Changing a nanobody at its interface with a CBM2 domain

The target was a CBM2 domain-containing protein from Actinomycetes, and the sequence used may represent just one domain of it. The site lay mostly on beta strands, where exposed tryptophans and an isoleucine sat among polar side chains. All structures and effects on binding described here were inferred by computation, not observed in experiments.

Target sequence: MSYAVVGQWNGGFQADVRVTAGSAPIRGWTVRWTYANGQTVAQSWSATITSSGSSVTATNVAYNGSLGAGASTTFGLIGSWTGSNTAPTPTCTATT

Starting nanobody (VHH): DVQLVESGGGLVQPGGSLRLSCAASGFISSIKVMGWFRQAPGKEREFIGSIQLSNGRTFYAVSEKGRFTISRDNSKNTLYLQMNSLRPEDTAVYYCAAFALLGGRNKLYWGQGTLVTVSS

In silico complex, binder last:
């Protein structure tokens, strides 16, 4: 499970988020993180993103929720930042 | 790969209008979002706005609200930037960008840029 800032410009950034299944296959995934610096998600793809304050929830879309053991899928987003853009540490919950 | 070619830049008087185009080619089905940036002399590259290709939803930087409009032509894989009420401070190289998910990785592709000069 990884979150990486892969591009940054004044007031904005692009992040790459990778979800990896563990030793068992999964049928869906939910990724959550909290932004420490007031960042927001403006646009996203390959995941459904909802936000509540600084907390962000990303869930799989119809075509990428089923992962075999050890398999990965990637989603992306464009966000806004001011001042600082510290990468959060995401957590993942799976549906089996 | 994705290739982006901007066009439509040039010299324009203050108060004028200009429409920039960006033609996309290559693995265009991998593109998720297209956008416009600009870089004025001595400044950092600045985001103008973007459009999500799946639904046509646009997002603009606050600083450019109301004067610039992003649109696209699906039949030509072309992104447009309509710039109105141009000012000397809009002088910059304007870049098209494509946010693509290709080969399981998010990639950012840039065009070579088109120069816009706003001067009397």
């Amino acid at each position: 499970m990884s979150y990486a800032v892969v591009g940054q410009w004044n007031g904005g950034f692009q992040a790459d988020v990778r979800v990896t299944a563990g030793s068992a296959p999964i049928r869906g995934w939910t990724v959550r993180w909290t932004y420490a610096n007031g960042q927001t998600v403006a646009q996203s793809w390959s995941a459904t993103i909802t936000s509540s304050g600084s907390s962000v929830t990303a869930t799989n879309v119809a075509y990428n929720g089923s992962l075999g053991a050890g398999a990965s899928t990637t989603f992306g987003l464009i966000g806004s930042w001011t001042g600082s853009n510290t990468a959060p540490t995401p957590t993942c919950t799976a549906t089996t | 790969d994705v290739q982006l070619v901007e066009s439509g830049g040039g010299l324009v008087q203050p108060g004028g209008s200009l429409r920039l185009s960006c033609a996309a080619s290559g693995f265009i089905s991998s593109i998720k979002v297209m956008g416009w940036f600009r870089q004025a002399p001595g400044k950092e590259r600045e985001f103008i706005g973007s459009i999500q290709l799946s639904n046509g939803r646009t997002f603009y930087a606050v600083s450019e609200k109301g004067r610039f409009t992003i649109s696209r032509d699906n039949s030509k894989n072309t992104l447009y930037l309509q710039m109105n009420s141009l000012r000397p401070e809009d002088t910059a190289v304007y870049y098209c960008a494509a946010f693509a998910l290709l080969g399981g990785r998010n990639k950012l592709y840039w065009g070579q840029g088109t120069l816009v000069t706003v001067s009397s």

Residues are numbered sequentially along each chain, not by an antibody scheme. In the starting model, the binder's framework residues F37 and F47 and its CDR3 residue F99 gathered around target W9, while K32 and V33 of CDR1 lay against target W45. CDR2 met the target from A42 to S44, and CDR3 made hydrogen bonds to target D16, W45, T74 and F75. Each candidate was made from the running best, initially this design, and compared with it. All changes were to the binder.

The first candidate carried L108F, at a CDR3 leucine that only grazed target Q14. It was predicted to destabilize the complex greatly. No reliable binding arrangement emerged, so new contacts could not be read. The rigid ring may have fitted poorly where leucine had been accommodated.

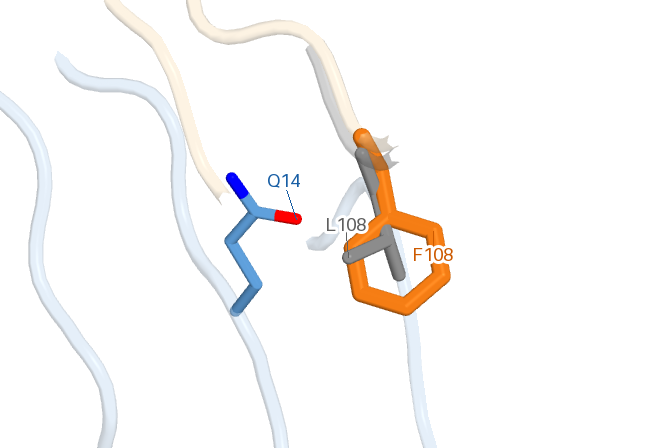
L108F overlaid on the earlier pose near target Q14, with the old side chain in gray, the new one in orange and target residues in blue. In every panel, a dashed line is a polar contact in that particular model; the text follows the consensus of the predictions, so the two can differ.

F99N replaced the CDR3 phenylalanine that rested against target W9, Q14 and I78. The modelled interface deteriorated sharply, and the binder could not be placed with confidence. A small polar amide probably could not cover the hydrophobic surface of the tryptophan and isoleucine.

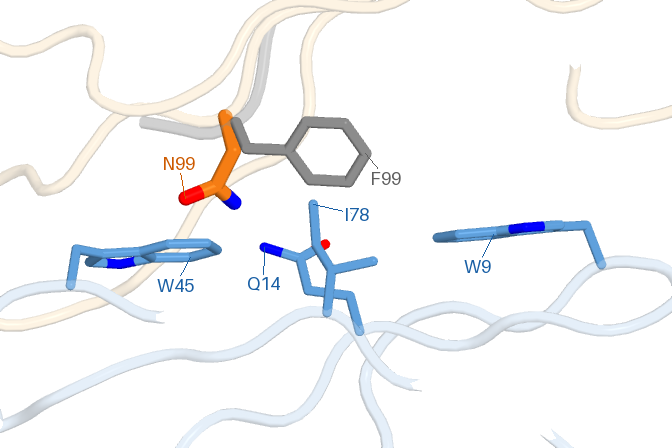
F99N overlaid on the earlier pose, with target W9, Q14, W45 and I78.

Next came S50Y+G104Y. In CDR2, S50 had hydrogen-bonded to target Q43, and in CDR3 the backbone of G104 had bonded to target T74. The pair was predicted to be strongly destabilizing and gave no dependable pose. Either tyrosine could have crowded a close polar contact, but their effects could not be separated.

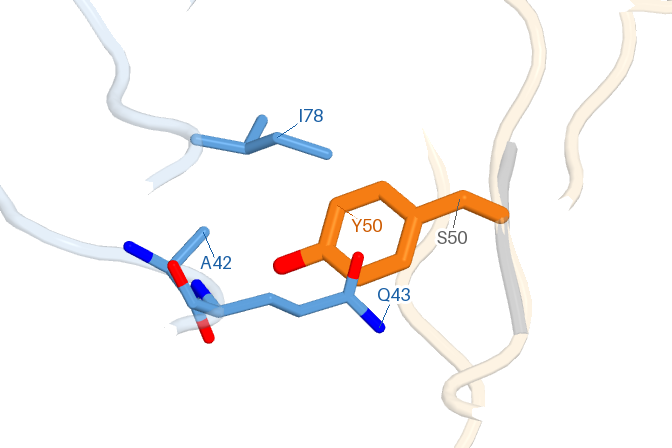
S50Y overlaid on the earlier pose, with target A42, Q43 and I78.

N106R changed a CDR3 asparagine that lay against target D16 and W45, hydrogen-bonded to both, and also bonded to the backbone of target F75. The modelled interface deteriorated severely, leaving the binder's position uncertain. Arginine might seem a natural partner for an aspartate, but it was probably too long to reproduce this compact network.

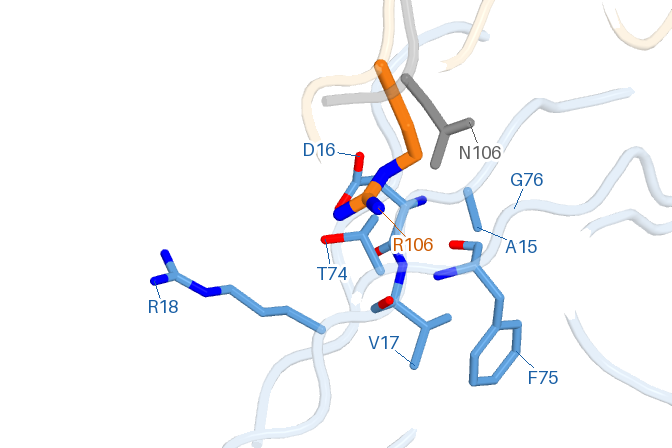
N106R overlaid on the earlier pose, with target residues including D16, T74 and F75.

L108M returned to the leucine that brushed target Q14. Predicted stability was essentially unchanged, and the change was not kept. Methionine reached target W9, which suggests that its flexible chain fitted the space, although the added contact brought no clear benefit.

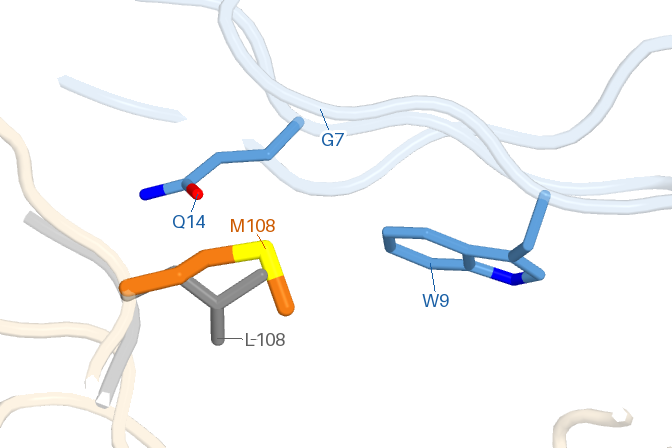
L108M beside target G7, W9 and Q14.

L108V put a shorter side chain at the same position near target Q14. This was predicted to destabilize the complex greatly, and no trustworthy pose was found. Valine branches next to the backbone, unlike leucine and methionine, so shape may have mattered here more than hydrophobicity alone.

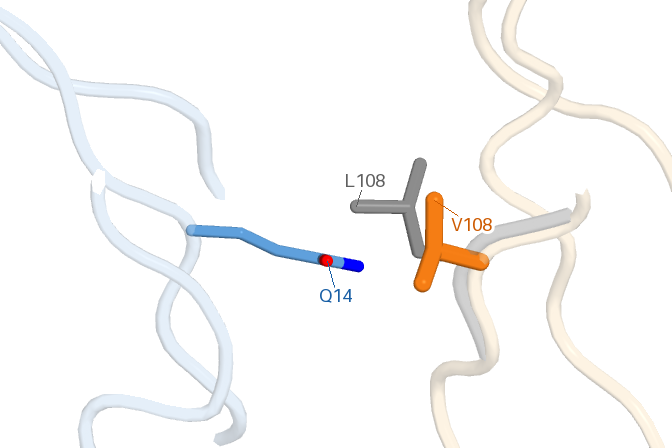
L108V overlaid on the earlier pose, with target Q14.

I28T+Q52L combined a change at a CDR1 residue that had no lasting target contact with one at a CDR2 glutamine bonded to the backbone of target S44. The modelled interface improved, and this candidate became the running best. T28 still made no consistent contact, while L52 lost the hydrogen bond and only skimmed target Q43 and S44. These contacts did not explain the gain, and neither change could be credited alone.

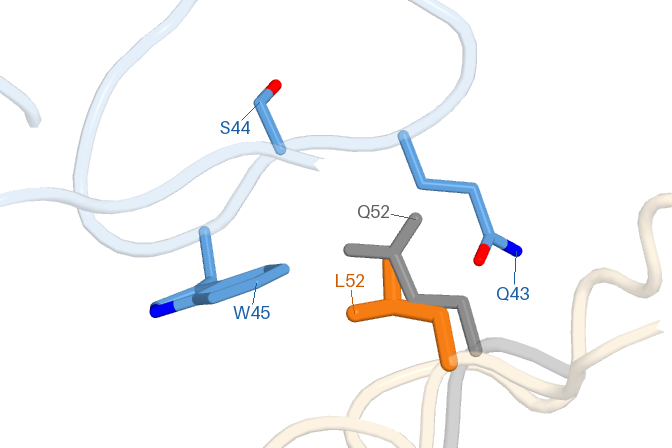
Q52L beside target Q43, S44 and W45.

L52H then replaced the new leucine, with its light contact to target Q43 and S44. It was predicted to stabilize the complex and was carried forward with T28. Histidine restored the hydrogen bond to the backbone of target S44, and binder L101 gained contact with target W45. The compact ring may have presented a polar group in a suitable orientation, though the bond was probably not the whole explanation, since glutamine had made it too.

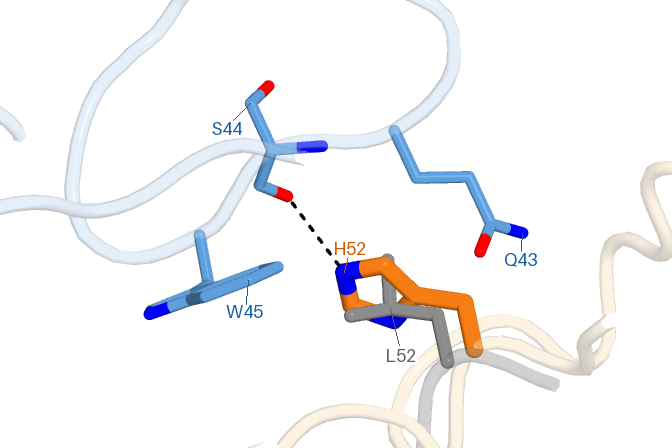
L52H beside target Q43, S44 and W45.

L101F enlarged the CDR3 leucine that now lay against target W45 and T74. A large deterioration of the modelled interface followed. Phenylalanine met target S46 and Y63 instead, and the backbone hydrogen bonds from binder G104 to target T74 and from binder N106 to target D16 disappeared. The ring seems to have found new partners at the cost of displacing the loop.

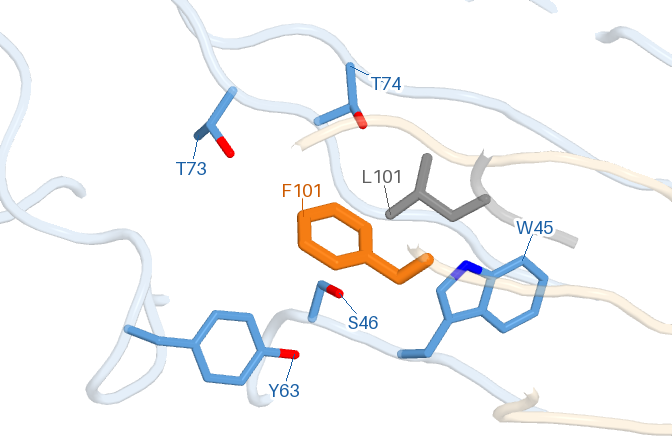
L101F with target W45, S46, Y63, T73 and T74.

F99V shrank the residue that spanned target W9, Q14, W45 and I78 in the running best. The change was predicted to destabilize the complex severely, with no reliable pose. Since valine fared as asparagine had, being nonpolar was apparently insufficient without the reach of the ring.

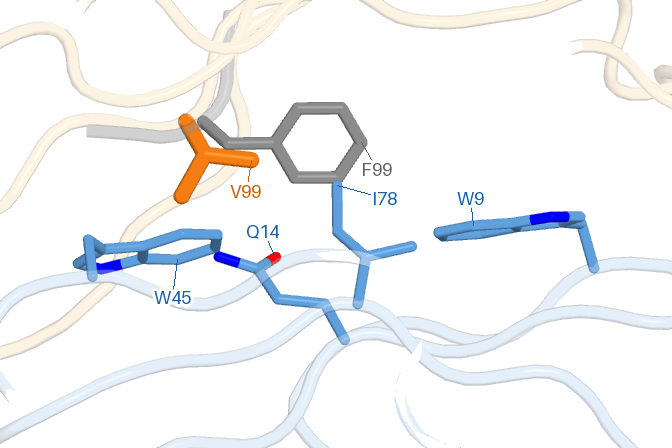
F99V overlaid on the earlier pose, with target W9, Q14, W45 and I78.

F99Y+G104H added a hydroxyl to that same ring and a side chain to the glycine bonded to target T74. The modelled interface deteriorated greatly, and its geometry was uncertain. Burying the hydroxyl may have been costly, or the loop may have needed glycine's small size and flexibility. This pair could not distinguish the possibilities.

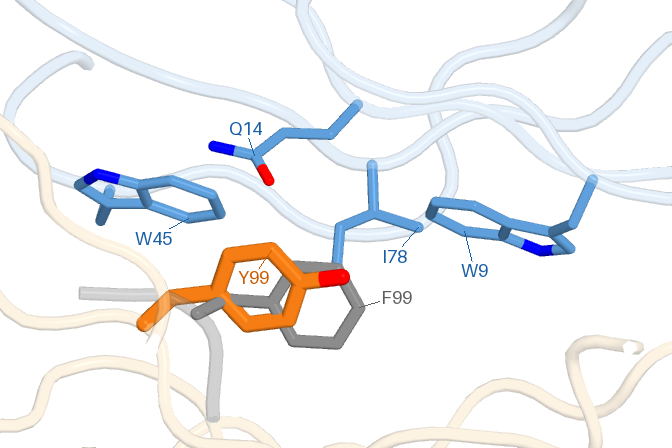
F99Y with target W9, Q14, W45 and I78.

N106R came up again, now alongside T28 and H52, with the asparagine still bonded to target D16, W45 and F75. As before, it was predicted to be strongly destabilizing and yielded no credible placement. The changes elsewhere had apparently not relaxed the requirements of this position.

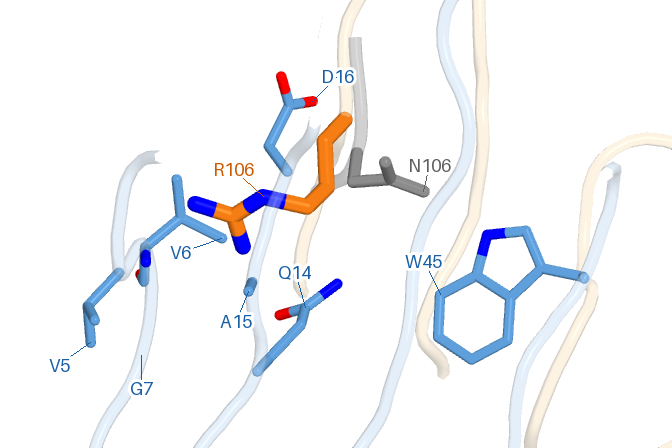
N106R overlaid on the earlier pose, with target residues including Q14, D16 and W45.

N106T offered those same target partners a small, neutral, polar residue. The modelled interface deteriorated sharply, and no settled pose emerged. With both a longer and a shorter replacement disfavored, the network likely depended on the particular reach of asparagine's amide, which can both donate and accept hydrogen bonds.

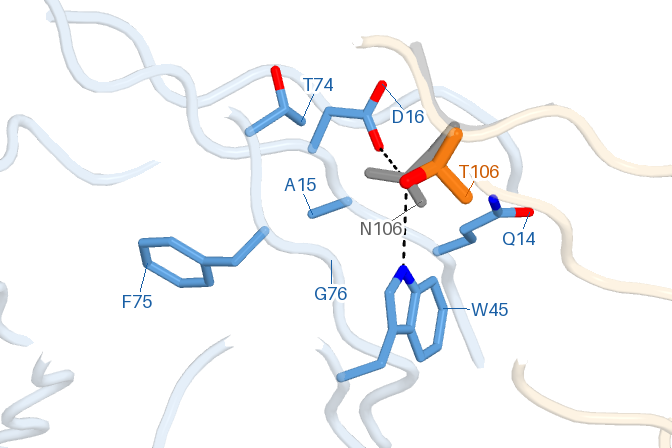
N106T with target residues including D16, W45 and F75.

K32T+S50D altered the CDR1 lysine lying against target W45 and the CDR2 serine bonded to target Q43. Together they were predicted to destabilize the complex greatly, and new contacts could not be assigned. Less cover for the tryptophan or a partly buried negative charge could each have contributed.

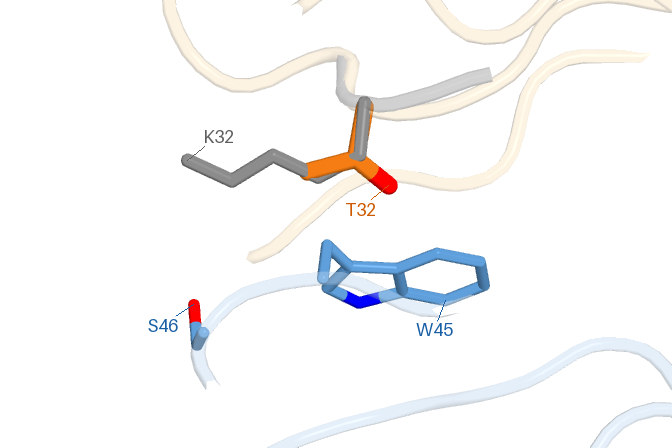
K32T overlaid on the earlier pose, with target W45 and S46.

L53S+T58I changed two CDR2 residues, of which L53 had no persistent target contact and T58 only grazed target Q43. The modelled interface deteriorated severely. S53 likewise lacked a steady partner and I58 still grazed Q43, so the contacts offered no explanation.

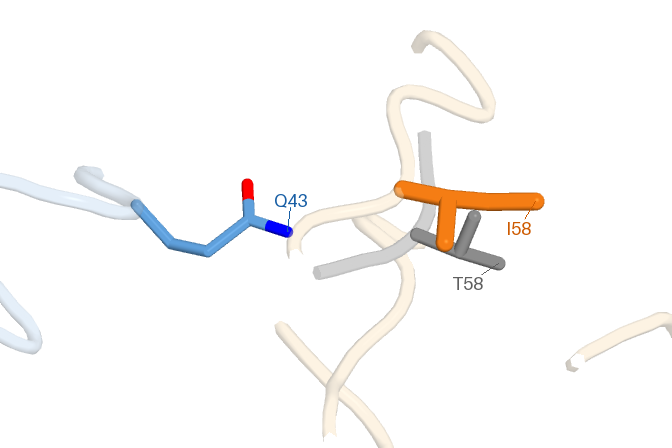
T58I beside target Q43.

In V33H+R57Q, the CDR1 valine had sat against target W45 and I78, and the backbone of the CDR2 arginine had bonded to target Q43. Strong destabilization was predicted, with no dependable pose. Histidine may have been too bulky or polar for that patch, although a contribution from R57Q could not be excluded.

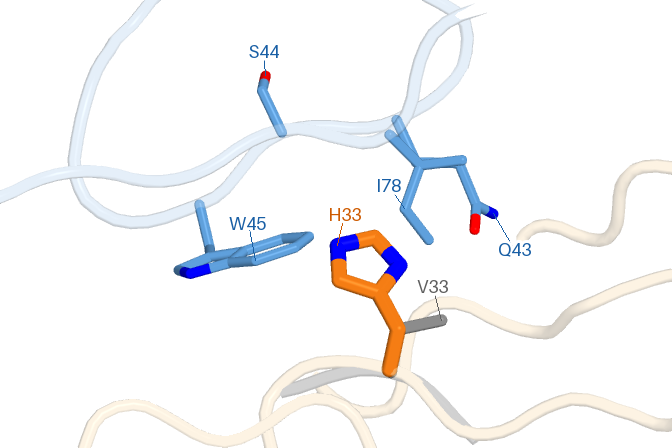
V33H overlaid on the earlier pose, with target Q43, S44, W45 and I78.

S50G removed the side chain of the serine that hydrogen-bonded to target Q43. The modelled interface deteriorated greatly, and the binder could not be positioned reliably. Because this change stood alone, it pointed to the serine itself, probably through its hydroxyl, though glycine might also have loosened the backbone.

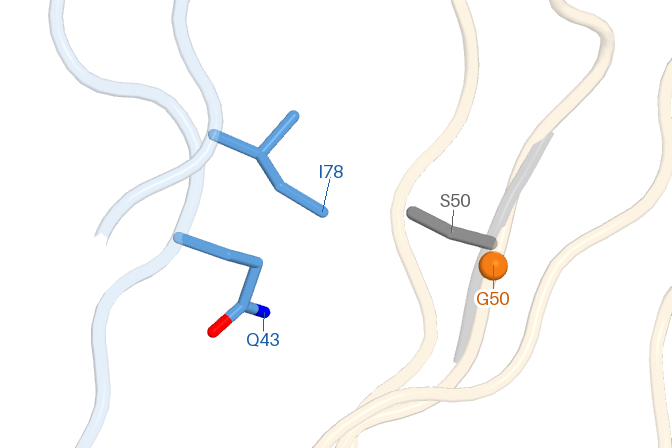
S50G overlaid on the earlier pose, with target Q43 and I78.

H52W+L108Y placed large aromatics at the histidine bonded to the backbone of target S44 and at the leucine lightly touching target W9 and Q14. The combination was predicted to destabilize the complex severely and left the pose unresolved. The result resembled that of L108F, but tryptophan might also have disrupted the CDR2 contact.

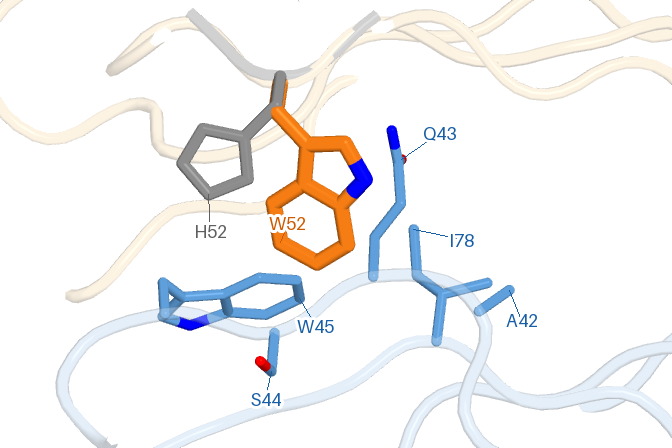
H52W overlaid on the earlier pose, with target A42, Q43, S44, W45 and I78.

V33A trimmed the CDR1 valine that rested on target W45 and I78. The modelled interface improved, and the change was kept. Alanine made only light contact with target Q43, W45 and I78, while binder H52 now settled against Q43. Removing bulk may have let the neighboring CDR2 sit more snugly.

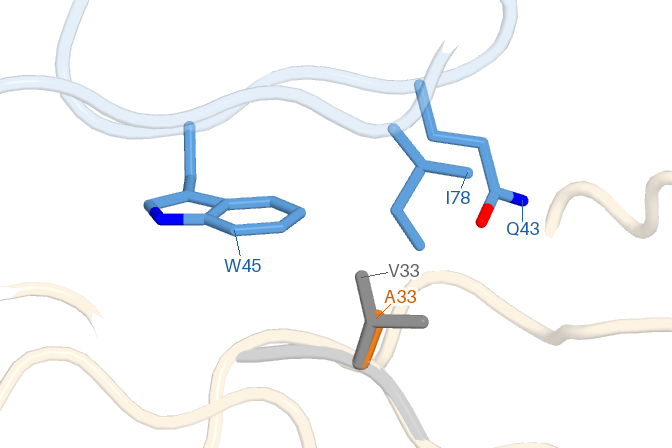
V33A beside target Q43, W45 and I78.

That candidate was the best overall, differing from the start by I28T+V33A+Q52H. Its modelled interface was greatly improved over the starting one and was predicted with confidence. In it, binder F59 touched target I78 as well as A42 and Q43. Binder R105 formed a salt bridge with target D16 while also lying against the like-charged target R18, an arrangement that no change probed directly.

Final sequence: DVQLVESGGGLVQPGGSLRLSCAASGFTSSIKAMGWFRQAPGKEREFIGSIHLSNGRTFYAVSEKGRFTISRDNSKNTLYLQMNSLRPEDTAVYYCAAFALLGGRNKLYWGQGTLVTVSS

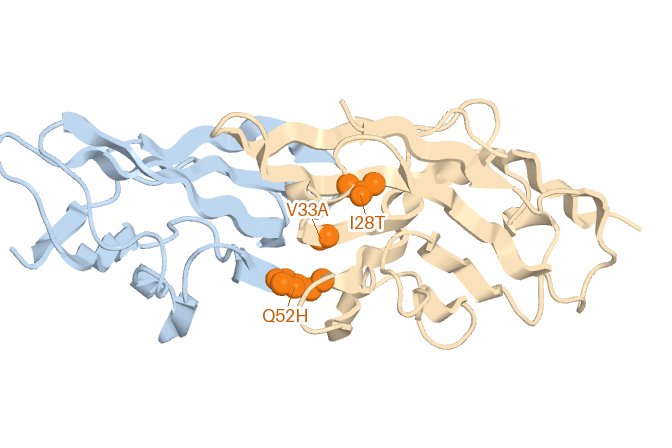
The whole final complex, with the target in pale blue, the binder in pale orange and the side chains that differ from the start as orange spheres.

For this target, the predictions favored a binder that covered W9, W45 and I78 and made closely fitted hydrogen bonds around them. On the binder, the clearest preferences were for phenylalanine at 99 to span the hydrophobic patch, asparagine at 106 to link target D16, W45 and F75, serine at 50 to meet target Q43, and leucine over phenylalanine at 101. Binder F37, F47 and F59 supplied further aromatic contacts but were never varied, while K32, R57 and G104 were changed only in pairs.

The predictions also favored a small alanine at binder position 33, a histidine at 52 able to bond to the target backbone, and leucine or methionine at 108. They argued against shrinking F99, exchanging N106 for arginine or threonine, stripping S50 of its side chain, or placing an aromatic ring or valine at 108. Every candidate that introduced phenylalanine, tyrosine or tryptophan was predicted to destabilize the complex, so even on a site built around tryptophans, a close fit appeared to matter more than added aromatic bulk.